Nanobody design review: a Staphylococcus DUF2922 domain-containing protein

An isoleucine on a strand marks this site on the DUF2922 domain-containing protein from Staphylococcus. It belongs to a nonpolar patch flanked by a loop and a largely polar helix face.

Target sequence: MSKTLELIFLNAANKPVKLQIPDLTQDVSEESARNAMNTLLETNALNPTAGKPVAVKSAQIIEKETHIIF

Starting nanobody: QVQLVESGGGPVEAGGSLRLSCAASGRIDSHYLFAWFRQAPGKEREFLSVLGWGGTLLSIADSVKGRFTMSRDPAKITVYLQMNGLKPEDTAVYYCAAQDFASDRPYTPGVGVWDWGQGTQVTVSS

A model of the two together, with the target as the first chain:
């Protein structure tokens, strides 16, 4: 079982741009997440097809659990 | 903070291949991101790819998609950039960069929280 940090930005058309960071093993504070996301924006580290992100929207933890039946 | 040392650059003929290495030292936590950038003379630094500690490719620039592949060796905390089908326009200094989402490192506008290597030159001749 693993947890994924999902970073959500907005592009210039106000549409979401998502980036996932898998295999979290530590807490990520609001301040740390915001600083890292602003770093990605400032350095143009992301170039998604839908358009470059221009603003930070949110960050969230996604946890998946798979139950094998067969 | 982490120290980053790139290697593997050099001259190569068009159509050729190179593998760049970035060795990381210092304390590396599971929340690190590793990225490759490049900067050609007179141009802005260009993002190429970013990979999470777990080895999952998080993003790759369209300009190199299908030709460049990023990977890692977790035992040595080393990331790689495999470059195939090299073109003269790939000529640049290639930089390894890292950041840690769990770090309370102060954010500096214009710099952010990236740790940067010193770069390695790739020169592709036609």
């Amino acid at each position: 079982m693993s947890k994924t940090l999902e970073l959500i930005f907005l592009n210039a058309a106000n549409k979401p741009v998502k980036l996932q960071i898998p295999d979290l093993t530590q807490d990520v504070s609001e301040e740390s997440a915001r600083n890292a996301m602003n770093t990605l924006l400032e350095t143009n580290a992301l170039n998604p097809t839908a358009g470059k992100p221009v603003a930070v929207k949110s960050a969230q933890i996604i946890e998946k659990e798979t139950h094998i039946i067969f | 903070q982490v120290q980053l040392v790139e290697s593997g650059g050099g001259p190569v003929e068009a159509g050729g291949s190179l593998r760049l290495s970035c060795a990381a030292s210092g304390r590396i936590d599971s929340h690190y991101l590793f990225a490759w950038f490049r900067q050609a003379p007179g141009k802005e630094r260009e993002f190429l790819s970013v990979l999470g500690w777990g080895g999952t490719l998080l993003s790759i620039a369209d300009s190199v998609k299908g030709r460049f592949t990023m990977s890692r060796d977790p035992a040595k905390i080393t990331v790689y950039l495999q470059m195939n089908g090299l073109k003269p326009e790939d000529t640049a200094v290639y930089y390894c960069a890292a950041q840690d989402f769990a770090s309370d490192r102060p954010y500096t506008p214009g710099v952010g929280v990236w740790d940067w290597g010193q770069g390695t030159q790739v020169t592709v001749s036609s």

Numbering runs sequentially along each chain and follows no antibody scheme. That isoleucine is target Ile21. Initially, the binder's CDR3 reaches the patch and follows the helix from target Ser32 to Thr43, while CDR1 meets the loop around target Thr25 and CDR2 lies against the strand. Every structure here is computed, and every verdict on binding is a prediction rather than a measurement. Each round alters the baseline, the best design so far.

Round 1. The changes are T56V, F101W and P109Y. Binder Thr56 in CDR2 rests on target Pro22; in CDR3, Phe101 sits against target Leu5, Leu7, Ile21 and Ala36, and Pro109 grazes target Glu42. The variant ranks lower. The model cannot place it reliably, so crowding of the patch by tryptophan is only one possible cause.

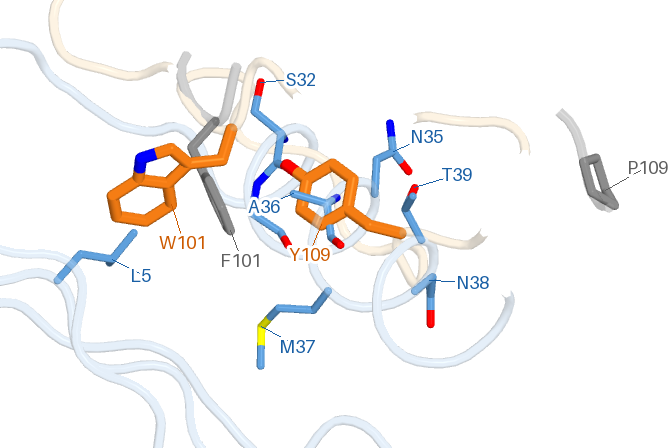
F101W and P109Y laid onto the baseline pose, with old side chains gray, new ones orange and target residues, including Leu5, Ala36 and Thr39, blue. Each close-up shows one of several predicted models, with close polar atoms joined by dashes; the discussion ignores those that don't recur across predictions.

Round 2. H31I replaces a CDR1 histidine that lies along target Leu24, Thr25 and Gln26 and hydrogen-bonds to the Thr25 backbone, while L58M replaces a CDR2 leucine touching target Leu19. The ranking hardly moves, and the baseline stays. The methionine adds target Ile21, but the isoleucine finds no steady partner and binder Phe101 loses much of its packing. Gains and losses may cancel.

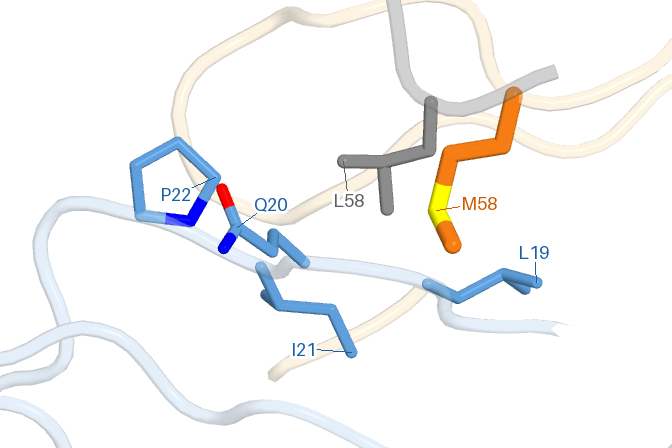
L58M beside target Leu19, Gln20, Ile21 and Pro22.

Round 3. H31N alone replaces that same histidine against the target loop. The modelled interaction gets stronger, and the change is kept. Asparagine still touches target Leu24 and hydrogen-bonds to the Thr25 side chain and the backbone of Thr25 and Gln26. Its short amide probably suits the loop's exposed polar groups.

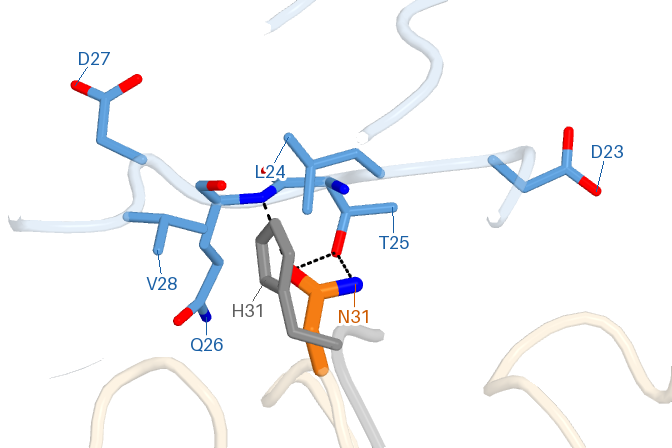
H31N with the target stretch from Asp23 to Val28.

Round 4. N31I, V50M and V113L alter the loop-binding asparagine, a CDR2 valine with no steady target contact, and a CDR3 valine whose backbone bonds to target Thr39. The calculation strongly disfavors the set and yields no dependable complex. Isoleucine cannot make side-chain hydrogen bonds, but it is tolerated in round 2, so the other changes may matter too.

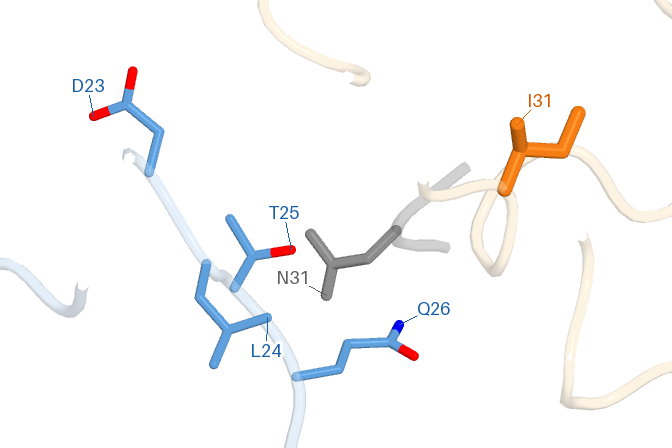
N31I laid onto the baseline pose, near target Asp23 through Gln26.

Round 5. Q99N, V113N and W114H all fall in CDR3. Binder Gln99 contacts target Ala36 and Thr39, Val113 bonds through its backbone to target Thr39, and Trp114 covers that threonine while bonding to target Thr43. This design is expected to be a much weaker binder. Its placement is uncertain, though shorter side chains at binder positions 99 and 114 plausibly leave the helix poorly covered.

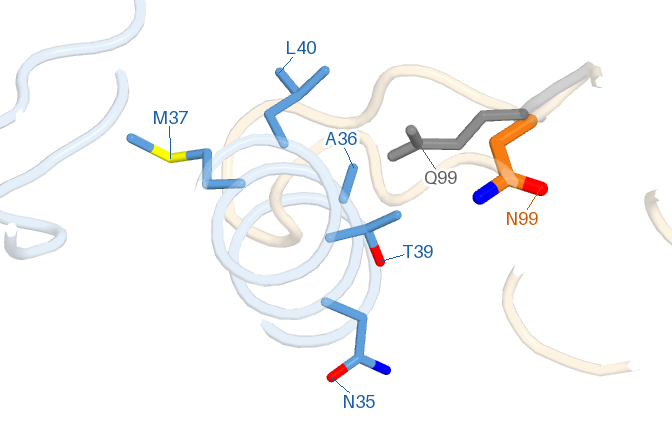
Q99N overlaid on the baseline pose, by target Ala36, Thr39 and Leu40.

Round 6. G52T adds a side chain where CDR2 just brushes target Ile21, and Q99L replaces the glutamine on target Ala36 and Thr39. The pair ranks higher and joins the baseline. Threonine now rests against target Ile21, while leucine keeps the glutamine's partners and probably suits their methyl groups better. New hydrogen bonds also appear elsewhere, and neither change can be credited alone.

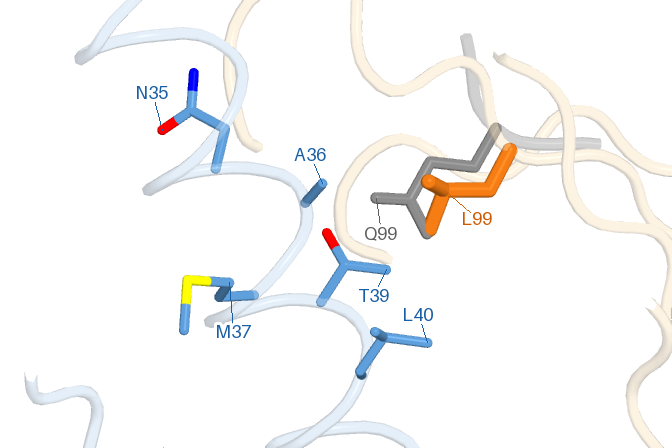
Q99L facing target Asn35, Ala36, Thr39 and Leu40.

Round 7. F101R and P109L replace the phenylalanine on the nonpolar patch and the proline at the edge of target Glu42. The modelled interaction gets far weaker, with no trustworthy arrangement of the chains. Burying a charge among target Leu5, Leu7 and Ile21 is a likely cost, although the proline's loss may contribute.

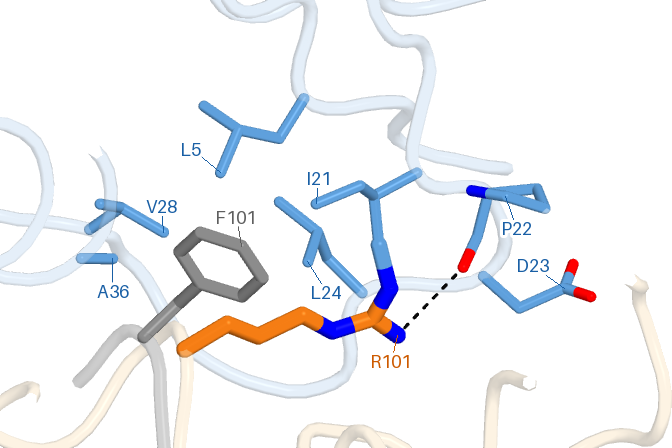
F101R among target Leu5, Ile21, Leu24, Val28 and Ala36.

Round 8. S30R replaces a CDR1 serine bonded to the backbone of target Asp23, and F101Y adds a hydroxyl to the ring on the patch. The result ranks far lower. No reliable contacts emerge, but either a lost serine bond or a hydroxyl stranded in nonpolar surroundings could be responsible.

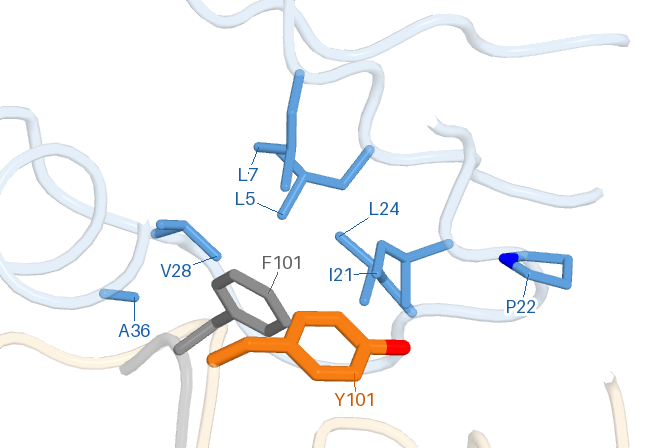
F101Y laid onto the baseline pose, with target Leu5, Leu7, Ile21 and Ala36.

Round 9. G112Y replaces a CDR3 glycine that only skims target Thr39. This single change is heavily disfavored by the calculation, which settles on no clear binding mode. A large ring may not fit beside the helix, or it may distort the binder loop.

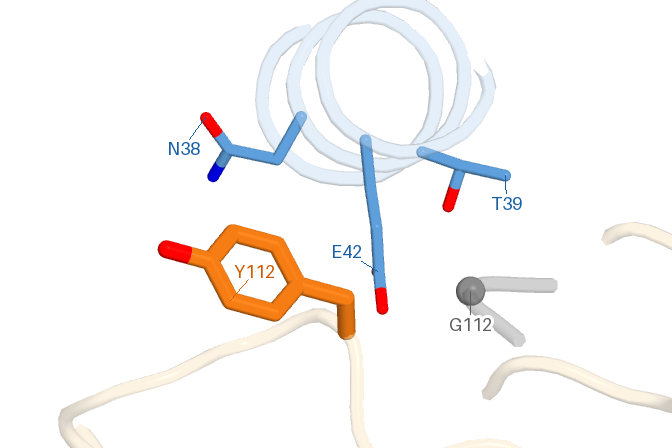
G112Y next to target Asn38, Thr39 and Glu42.

Round 10. L99W and F101P replace the leucine on target Ala36 and Thr39 and the phenylalanine spanning the patch. A weaker binder is expected. Tryptophan keeps only target Ala36 and proline only target Ile21, and several CDR1 hydrogen bonds disappear. Thinner coverage of the patch and helix is a reasonable explanation.

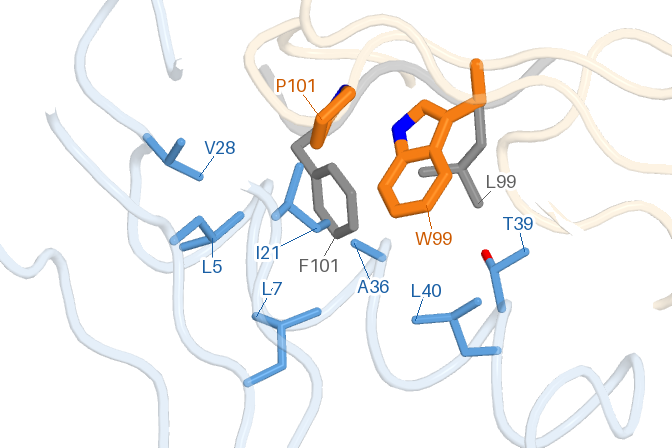
F101P and L99W with target Leu5, Leu7, Ile21, Ala36 and Thr39.

Round 11. D29G, S103N and G110L come together. Binder Asp29 in CDR1 bonds to target Gln26; in CDR3, Ser103 lightly touches target Ser32 and the Gly110 backbone bonds to target Glu42. The variant ranks far below the baseline and cannot be positioned with confidence. Adding one glycine and removing another may disturb both loops.

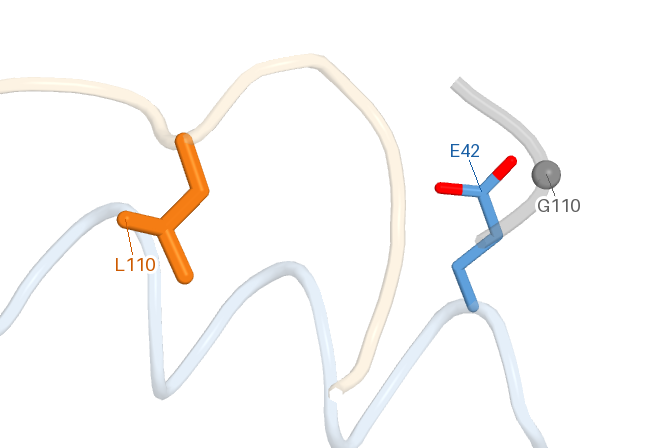
G110L overlaid on the baseline pose, beside target Glu42.

Round 12. N31Y replaces the asparagine, which in this baseline bonds to the backbone of target Gln26. Predicted binding is essentially unchanged, so asparagine stays. Tyrosine makes only glancing contact from target Ile21 to Thr25, and neighboring CDR1 hydrogen bonds are lost. The contacts do not explain why this costs so little.

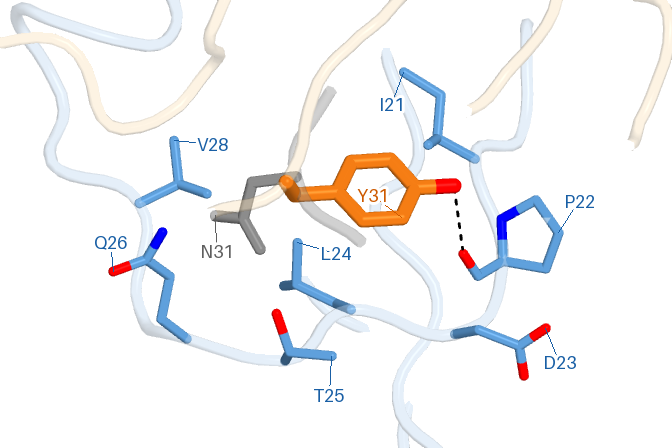
N31Y alongside target Ile21 through Gln26 and Val28.

Round 13. R105G and Y107T shorten two CDR3 residues. The arginine brushes target Asn35, while the tyrosine lies across target Asn35, Asn38 and Thr39 and bonds to Glu42. The modelled interaction weakens sharply, leaving no credible pose. Losing the ring's broad contact seems a likely cause, though glycine could also loosen the loop.

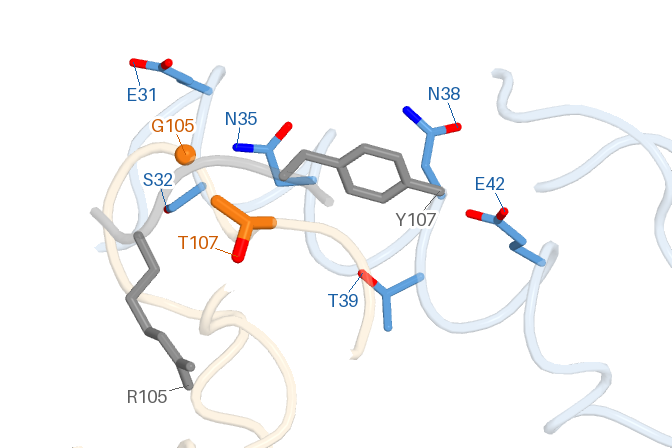
Y107T and R105G laid onto the baseline pose, near target Asn35, Asn38, Thr39 and Glu42.

Round 14. Y107S, P109F and W114N replace that same tyrosine, the proline near target Glu42, and the tryptophan on target Thr39, Leu40 and Thr43. The calculation disfavors them. Phenylalanine reaches target Thr39 and Leu40, but serine scarcely meets the helix and asparagine holds no steady contact. One new ring apparently does not make up for the two removed.

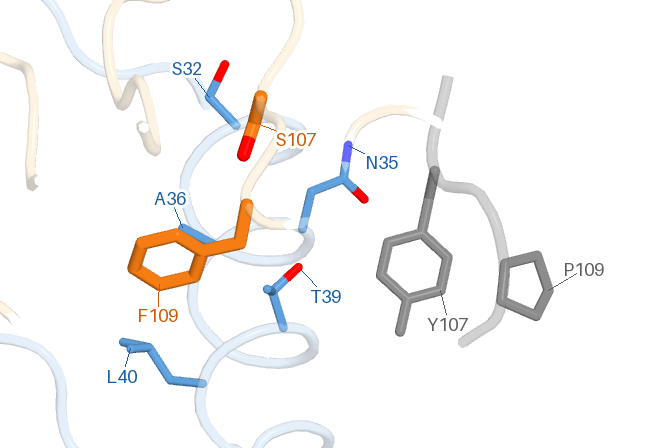
Y107S and P109F, with the old binder laid onto the new pose, near target Asn35, Thr39 and Leu40.

Round 15. F101V replaces the ring on target Leu5, Leu7, Ile21 and Ala36, and V111R replaces a CDR3 valine grazing target Thr39. The design is expected to be a stronger binder, and both changes carry forward. The new valine keeps target Leu5 and Ala36, while arginine just reaches target Glu42. Reduced packing does not explain a gain; charge attraction might, but neither change is tested alone.

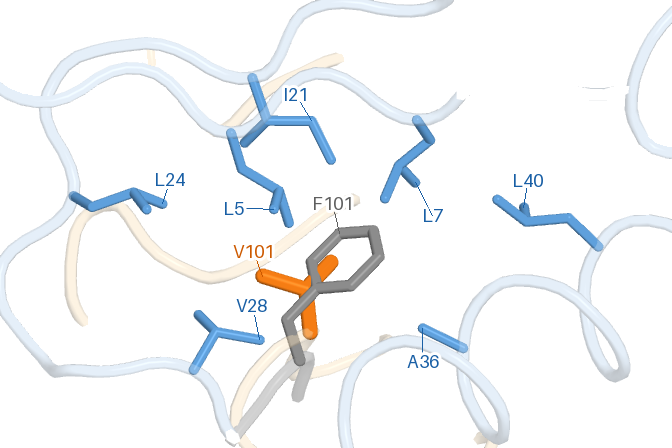
F101V amid target Leu5, Leu7, Ile21, Ala36 and Leu40.

Round 16. The changes are L33I, S103R and G112D. Binder Leu33 in CDR1 contacts target Ile21 and Leu40, the Ser103 backbone bonds to target Ser32, and Gly112 skims target Thr39 and Glu42. Favored by the calculation, this becomes the baseline. Isoleucine retains target Ile21, arginine preserves the backbone bond, and aspartate settles against target Thr39 and Thr43. That added helix contact may help, as may a new backbone bond from binder Pro106 to target Asn35.

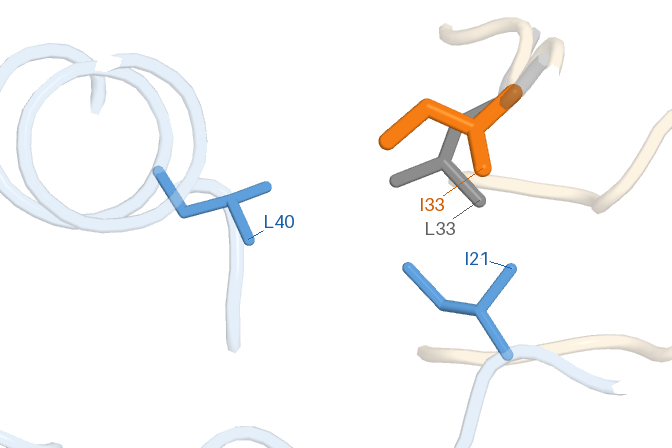
L33I with target Ile21 and Leu40.

Round 17. N31L, V101I and A102S replace the asparagine now on target Leu24 and Thr25, the valine on target Leu5 and Ala36, and a CDR3 alanine against target Gln26. The combination ranks much lower. Leucine touches the loop without hydrogen bonds, isoleucine loses target Leu5, and serine bonds to target Gln26. Binder Ile33 also leaves target Ile21, suggesting a poorer fit over the patch.

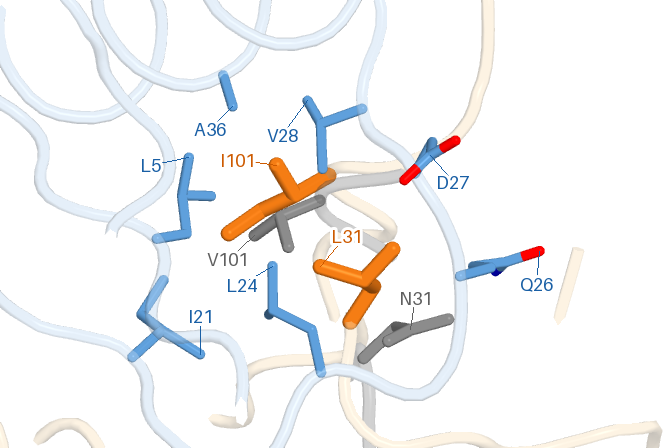
V101I and N31L with target Leu5, Ile21, Leu24, Gln26 and Ala36.

Round 18. A102T, G110T and D112L alter the alanine on target Gln26, the glycine near target Glu42, and the aspartate on target Thr39 and Thr43. The modelled interaction gets weaker. Both new threonines form hydrogen bonds, but leucine has no steady partner, and backbone bonds to target Asn35 and Asn47 vanish elsewhere. Those losses presumably outweigh the additions.

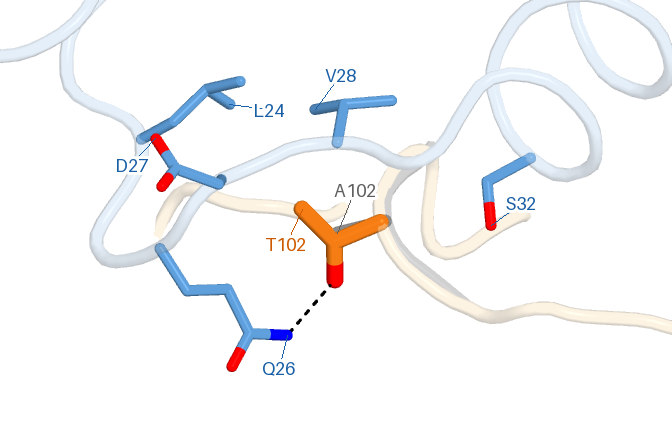
A102T near target Leu24, Gln26, Val28 and Ser32.

Round 19. N31S replaces the asparagine on target Leu24 and Thr25, and V113S replaces a valine that touches target Asn35 and bonds through its backbone to Thr39. The variant ranks about level, so the baseline stands. Binder Ser31 bonds to target Gln26, while Ser113 keeps the backbone bond and adds a bond to target Asn35. Polar contacts seem to be traded with little net effect.

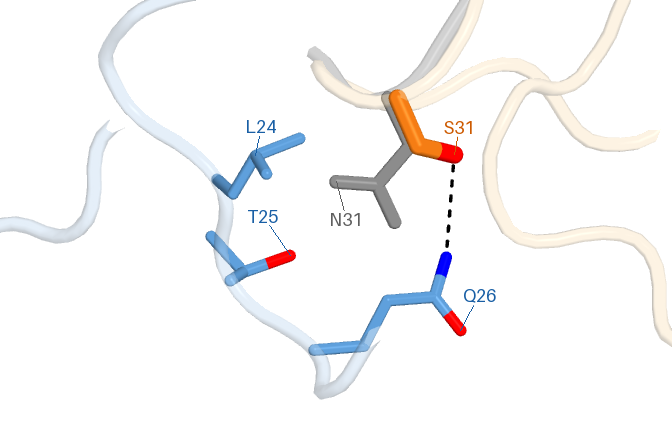
N31S beside target Leu24, Thr25 and Gln26.

The best design overall comes from round 16 and ranks far above the start in predicted binding. It carries H31N, L33I, G52T, Q99L, F101V, S103R, V111R and G112D.

Final sequence: QVQLVESGGGPVEAGGSLRLSCAASGRIDSNYIFAWFRQAPGKEREFLSVLTWGGTLLSIADSVKGRFTMSRDPAKITVYLQMNGLKPEDTAVYYCAALDVARDRPYTPGRDVWDWGQGTQVTVSS

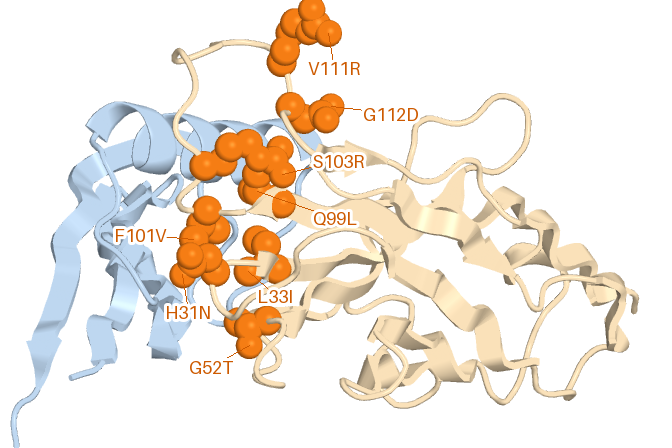
The whole final complex, with the target pale blue, the binder pale orange and side chains that differ from the start as orange spheres.

Over target Leu5, Ile21 and Ala36, the predictions favor compact nonpolar side chains, supplied by binder Ile33, Leu99 and Val101. Phenylalanine also serves at binder position 101, whereas variants with tryptophan, tyrosine, arginine, proline or even isoleucine rank lower. All of these substitutions arrive with other changes, so the individual preferences remain inferences.

Along the helix, the calculation favors keeping binder Tyr107 and Trp114, whose rings cover target Asn35, Asn38, Thr39 and Thr43 amid a row of CDR3 backbone hydrogen bonds. Every variant that removes either ring ranks lower, as does each that replaces binder Gly110. Binder position 112 accepts glycine or aspartate, while tyrosine alone is strongly disfavored.

At the edges, binder framework residues Phe37 and Phe47 cover target Thr43 to Ala45, and binder Ser59, Ile60 and Asp62 bond to target Asn47, although none of these is varied. Against the loop at target Thr25, binder position 31 is more permissive: asparagine outranks histidine, but tyrosine and a serine-containing variant hold level with it. Overall, the predictions favor a close nonpolar fit on the patch and aromatic cover on the helix, with no charge or hydroxyl at binder position 101 and no bulky side chain at 110 or 112.